# Tuning a minibinder against an archaeal ArsA protein

The target was an archaeal ArsA HSP20-like domain-containing protein, or possibly one domain of it: MEEETTTPLAARPEDLHAEVAAEASHLEEVRQRHTFHLVTAGMLPESHLANIEPERRLAWMVDELHGRSDPDGLTLPMAGVAEAELTTEVVEAEQGSMLRIKIEQDGAPTLERNLPLAADAKDVQHHFVDGHLVVRW

The starting design was a 77-residue minibinder: SPGPSYIYVLMQILDIFDALMDPKSKDLDELREAVNRAKKAVENFAKRNGEDSDQSRELRAYVKSLEILLEMKEAAQ

The two are predicted to dock like this:
């Protein structure tokens, strides 16, 4: 019921810009996501992304994979990936914990991707459940 | 089915976006090869799953964005 009345579900760059101006208390995240979309669409130079925090990028990556991001975890759909083709591990790095994901499918090189986790993530749990990678911390 | 899943190809594309958008990433030959591999992967995915499917159209749109970003990065050199 409390859904905003001015911005539709699908947003154009102009609509995102107006939304940022109207919601100053959420300014930094919305501005960064708006900048990310403009660079991705080729409307701004890549240098505009230099200061975007890794956690915000993780949330956008999860969203683009049609996943779910919560304060204590994330869920990624892995449709078409068998459990034996997926390997996950938690790796400690200078900037905090990372979730390393490897996908090994016939006919393709091994894909490895490191997802930055929240700085306060502890005792990270990760499970493959019904074609989804479920991560909780 | 032989060949990478939608999620694999999508994540491959997102990795390339990260590398193209990183100002510290300077190896243009490596980035160009990665974009070319993603373009081929999307072409093969579309052959397996339908050239006009929603997933195939989405992946091709991402490849176009990668090509634009690569051109911008090359021009800045």
């Amino acid at each position: 019921m409390e859904e905003e009345t001015t911005t539709p579900l699908a947003a154009r760059p102009e609509d995102l810009h107006a939304e940022v101006a109207a919601e100053a208390s959420h300014l930094e995240e919305v501005r960064q996501r708006h900048t990310f979309h403009l660079v991705t669409a080729g409307m701004l130079p890549e240098s505009h992304l230099a200061n975007i925090e890794p956690e915000r990028r993780l949330a956008w990556m999860v969203d683009e994979l049609h996943g779910r991001s919560d304060p204590d975890g994330l869920t990624l759909p892995m449709a078409g990936v068998a459990e034996a083709e997926l390997t996950t591990e938690v790796v400690e790095a200078e900037q905090g914990s990372m979730l390393r994901i490897k996908i090994e499918q016939d006919g393709a090189p091994t894909l490895e991707r490191n997802l930055p986790l929240a700085a306060d993530a502890k005792d990270v749990q990760h499970h493959f459940v019904d074609g989804h990678l479920v991560v909780r911390w | 089915s032989p060949g990478p899943s939608y999620i694999y190809v999508l994540m491959q594309i997102l990795d390339i976006f990260d590398a193209l958008m990183d100002p510290k990433s300077k190896d243009l030959d490596e980035l160009r090869e990665a974009v070319n591999r993603a373009k081929k992967a999307v072409e093969n995915f579309a052959k397996r799953n339908g050239e006009d499917s929603d997933q195939s159209r989405e992946l091709r749109a991402y490849v176009k964005s990668l090509e634009i970003l690569l051109e911008m990065k090359e021009a800045a050199q």

The site combined hydrophobic target residues, including L65, M78, I103 and L111, with polar ones such as H66, Q105 and R113. The binder met them mainly through its first helix.

All structures and binding effects here were computed, not measured. Each variant was made from, and compared with, the best design so far, called the baseline.

## 1. Positions 4 and 65

Changing P to Y at position 4 and S to T at position 65 was predicted to impair binding. The binder's loop residue P4 had rested against target A108, while S65, in helix 3, grazed target T40. The variant could not be placed reliably, leaving the cause unclear, and was dropped.

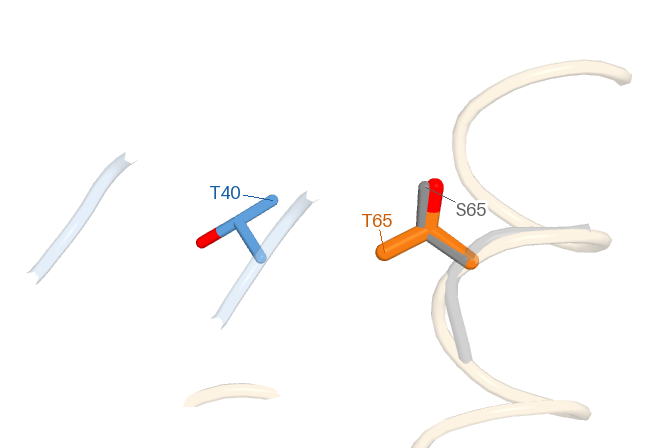
S to T at position 65 near target T40, overlaid on the baseline pose, with the old side chain gray, the new orange and the target blue. Only one of the repeated predictions is pictured each time, with dashes for its possible hydrogen bonds; the text goes by what most predictions agree on, which may be fewer bonds.

## 2. Positions 9 and 15

With V to L at position 9 and D to N at position 15, predicted affinity increased greatly. In helix 1, position 9 made no steady target contact either way. D15 had formed a salt bridge with target R113, whereas N15 hydrogen-bonded to both R113 and the backbone of target E112. Unlike aspartate, an amide can donate hydrogen bonds as well as accept them, which may suit this strand.

The pose also shifted, bringing binder Q12 against target L111 and binder M72 against target G42. Neither change can take sole credit, and both entered the baseline.

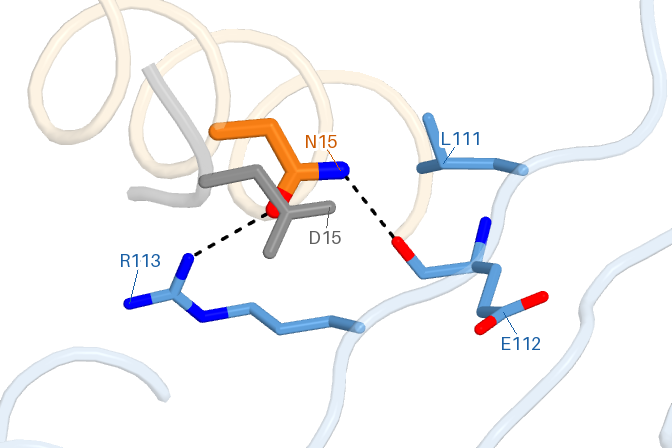
D to N at position 15, with target L111, E112 and R113.

## 3. Positions 8 and 18

The variant with Y to A at position 8 and D to Y at position 18 scored far below the baseline. In helix 1, Y8 had nestled against target I103, A108 and L111 and hydrogen-bonded to the backbone of P109. Binder D18 had paired with target R113. No reliable pose emerged, but losing either the ring or the salt bridge could have been costly.

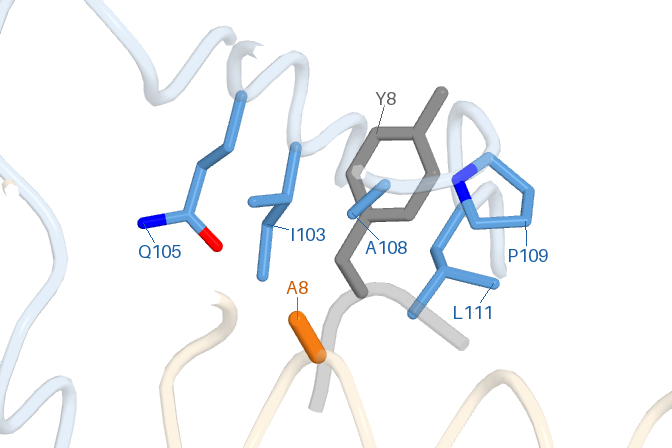
Y to A at position 8, with target I103, A108, P109 and L111.

## 4. Positions 8 and 22

Y to G at position 8 and D to K at position 22 were predicted to destabilize the complex severely. The binder's placement became uncertain. Its loop residue D22 had only brushed target E46, so suspicion falls on glycine, which cannot fill the tyrosine's space and tends to weaken helices.

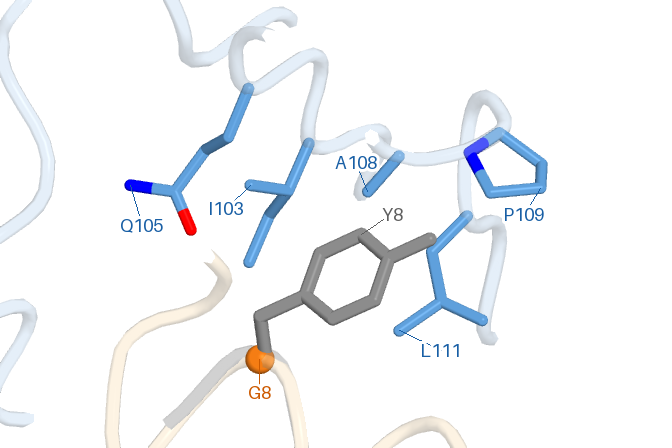
Y to G at position 8, overlaid on the baseline pose near target I103, A108 and L111.

## 5. Positions 8 and 15

Y to V at position 8 with N to W at position 15 was far inferior by the score. Valine lacks tyrosine's reach and the hydroxyl that could bond to target P109, while tryptophan replaced the amide linked to target E112 and R113. Either may have hurt, and there was no dependable pose to inspect.

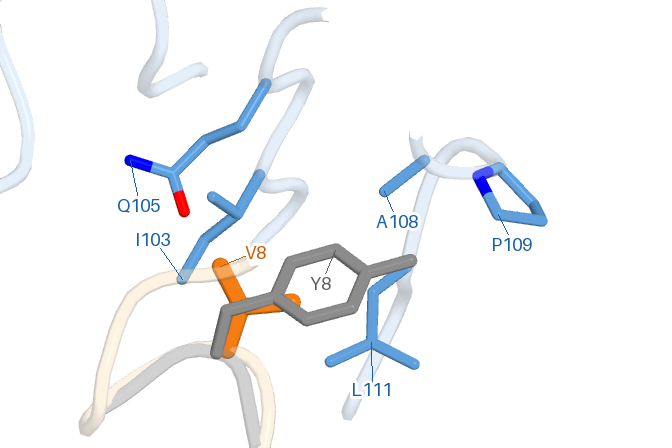
Y to V at position 8, overlaid on the baseline pose near target I103, P109 and L111.

## 6. Positions 6 and 12

Predicted affinity decreased with Y to N at position 6 and Q to F at position 12, both in helix 1. Y6 had leaned on and hydrogen-bonded to target H66, which N6 hardly reached. F12 touched target L111, as glutamine had. In the shifted pose, binder I7 traded target P77 for L65. The reduced contact with H66 is a plausible cause.

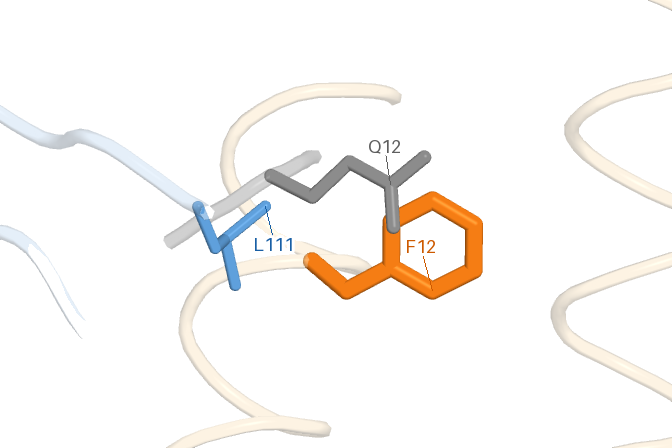
Q to F at position 12, beside target L111.

## 7. Positions 11 and 15

M to E at position 11 and N to S at position 15 were predicted to impair binding greatly. In the baseline, M11 reached from helix 1 to target I101, I103, L111 and R113. The variant adopted a different pose, with E11 touching and hydrogen-bonding to target H34 and S15 lacking a steady partner. A carboxylate probably fits poorly in methionine's largely hydrophobic niche, though the lost N15 bonds may also have mattered.

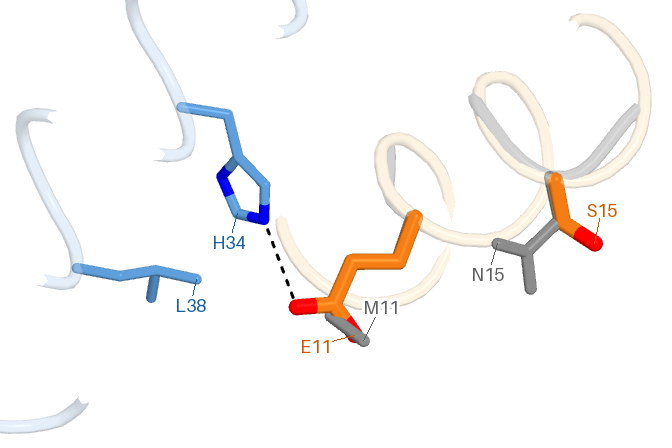
M to E at position 11 and N to S at position 15 near target H34 and L38, with the old binder overlaid on the new pose.

## 8. Positions 10 and 15

Combining L to F at position 10 with N to T at position 15 scored far below the baseline. L10, in helix 1, had sat against target L65. No pose was convincing, but phenylalanine may have crowded that spot, and threonine may have been too short to bridge target E112 and R113.

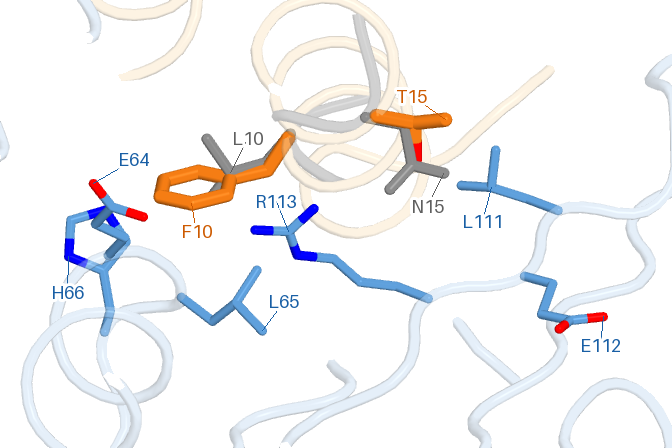
L to F at position 10 and N to T at position 15, overlaid on the baseline pose near target L65, E112 and R113.

## 9. Positions 10 and 11

With L to Y at position 10 and M to V at position 11, predicted affinity decreased sharply. The binder found no well-defined position. Tyrosine may have been too bulky beside target L65, or valine too short to reach target I101 and I103.

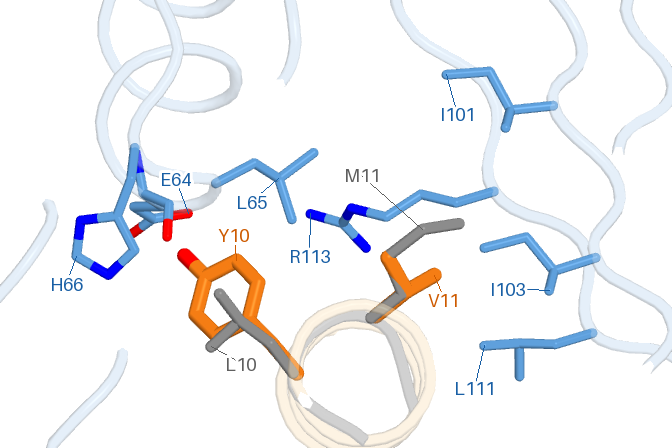
L to Y at position 10 and M to V at position 11, overlaid on the baseline pose near target L65, I101 and I103.

## 10. Positions 40 and 44

K to V at position 40 and N to D at position 44 were predicted to stabilize the complex. Neither helix 2 position had a steady target contact before or after, so direct contacts do not explain the gain.

The pose did shift. Binder F17 gained contact with target L44 and P45, and binder D18 hydrogen-bonded to target H48, while binder M21 and M72 left target T40 and G42, respectively. Both changes joined the baseline.

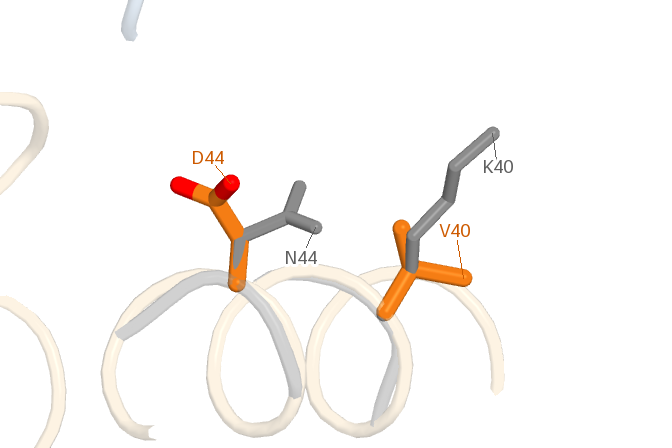
K to V at position 40 and N to D at position 44, with the old binder overlaid on the new pose and no target residue nearby.

## 11. Positions 11 and 14

M to R at position 11 with L to D at position 14 scored far below the new baseline. L14, a helical turn from M11, had lain against target P45, E64, L65 and R113. The variant had no trustworthy pose, perhaps because burying charges at these positions would cost them their surrounding water.

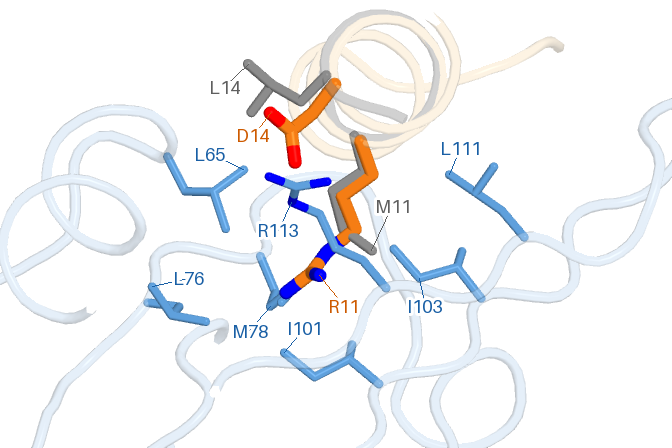
M to R at position 11 and L to D at position 14, overlaid on the baseline pose near target L65, I101, I103 and R113.

## 12. Positions 15 and 65

N to W at position 15 and S to V at position 65 were predicted to destabilize the complex greatly. In this baseline, S65 touched target M43, and N15 still bonded to target E112 and R113. The new arrangement was uncertain, but a bulky indole seems a poor substitute for that small amide.

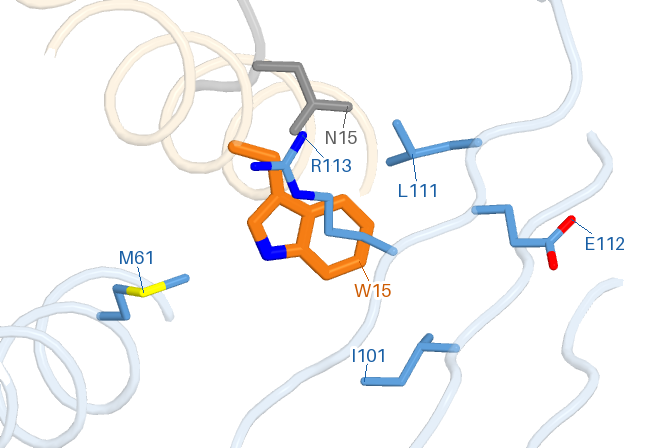
N to W at position 15, with target M61, I101, E112 and R113.

## 13. Positions 14 and 58

L to I at position 14 with E to D at position 58 was far inferior by the score. I14 kept target L65 and R113 but exchanged P45 and E64 for V62. In helix 3, E58 had hydrogen-bonded to target H66, whereas the shorter D58 met target T40.

As the pose shifted, binder I7 gained target A79 and V81, but binder F17 lost target L44 and P45, and binder D18 lost its bond to target H48. Branching or length apparently mattered even with the chemistry preserved.

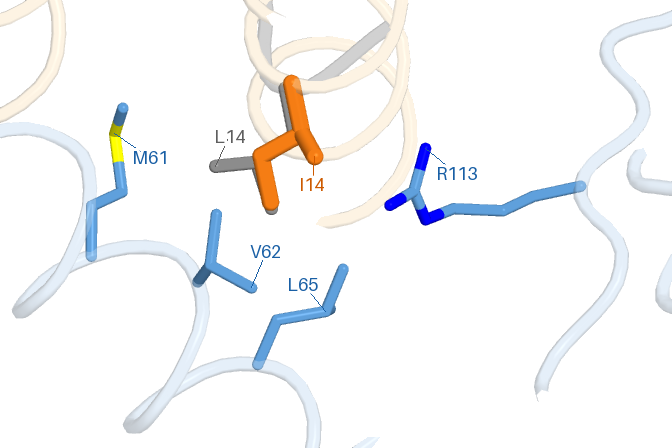
L to I at position 14 near target V62, L65 and R113, with the old binder overlaid on the new pose.

## 14. Positions 72 and 75

M to L at position 72 and A to I at position 75 left predicted affinity essentially unchanged. In helix 3, position 72 lost its contact with target L38, and position 75 had no steady partner either way. Binder M21 picked up L38, possibly compensating. The baseline was retained.

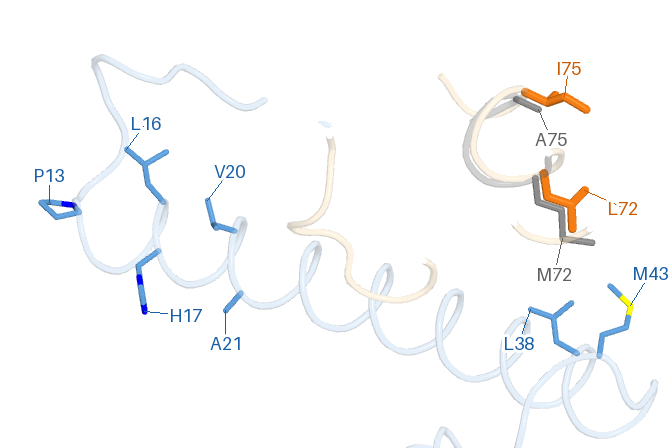
M to L at position 72 and A to I at position 75, with target residues including V20, L38 and M43.

## 15. Positions 65 and 69

S to R at position 65 and L to F at position 69 were predicted to impair binding. These helix 3 positions had touched target M43 and L38, respectively, but neither replacement held a steady contact. The larger side chains may have driven the accompanying pose shift, which separated binder F17 from target L44 and P45 and broke the hydrogen bond from binder D18 to target H48.

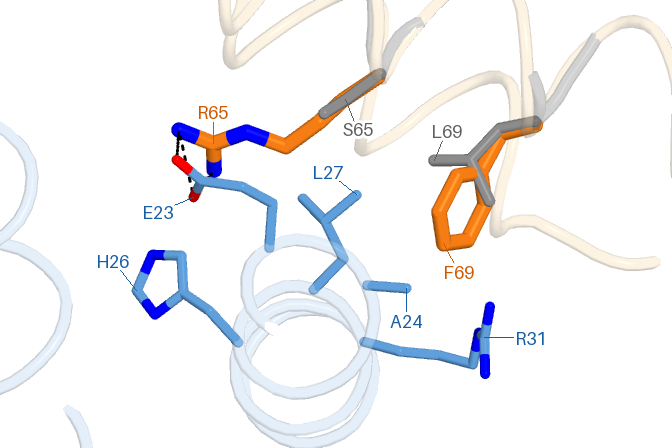
S to R at position 65 and L to F at position 69 near target E23, L27 and R31, with the old binder overlaid on the new pose.

## 16. Positions 11 and 71

With M to L at position 11 and E to S at position 71, predicted affinity decreased steeply. L11 touched target L65 and L111 but lost I101, I103 and R113. Position 71, in helix 3, had no steady contact in either form, so methionine's longer, flexible chain was probably the greater loss.

In the shifted pose, binder P4 gained target A108, binder L14 traded target E64 for M61, and binder F17 left target L44 and P45.

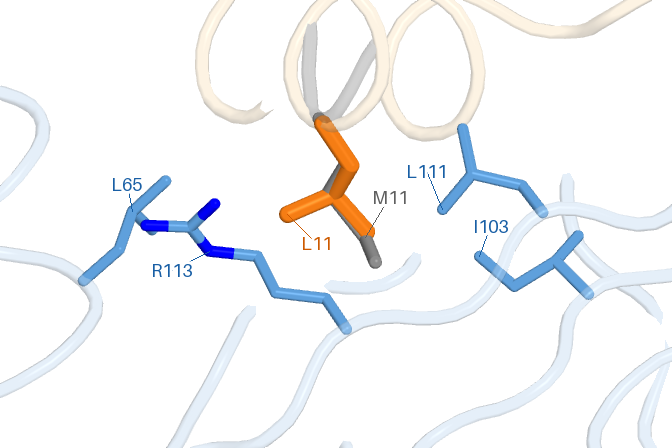
M to L at position 11 near target L65, I103, L111 and R113, with the old binder overlaid on the new pose.

## What this target wants

Variant 10 was the best design and scored far above the start. It carried V to L at position 9, D to N at position 15, K to V at position 40 and N to D at position 44: SPGPSYIYLLMQILNIFDALMDPKSKDLDELREAVNRAKVAVEDFAKRNGEDSDQSRELRAYVKSLEILLEMKEAAQ

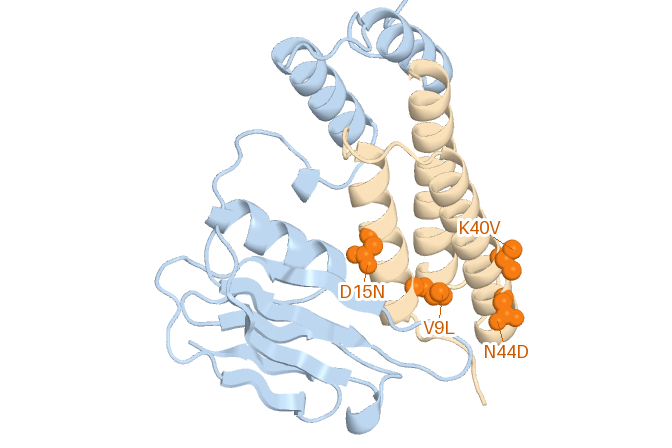
The whole final complex, with the target pale blue, the binder pale orange and side chains that differ from the start as orange spheres.

The predictions favor an interface carried by binder helix 1. They favor a tyrosine at position 8 for packing and a backbone hydrogen bond, a long, flexible methionine at 11, leucines at 10 and 14 against target L65, and a small amide at 15 for target E112 and R113.

Around that core, they favor binder Y6 and E58 bonding to target H66, binder F17 against target L44 and P45, and binder D18 engaging target H48 and R113. They argue against shrinking position 8, charging or reshaping 11 and 14, and adding bulk at 10, 15, 65 or 69. Because the changes came in pairs, each single-position preference remains an inference.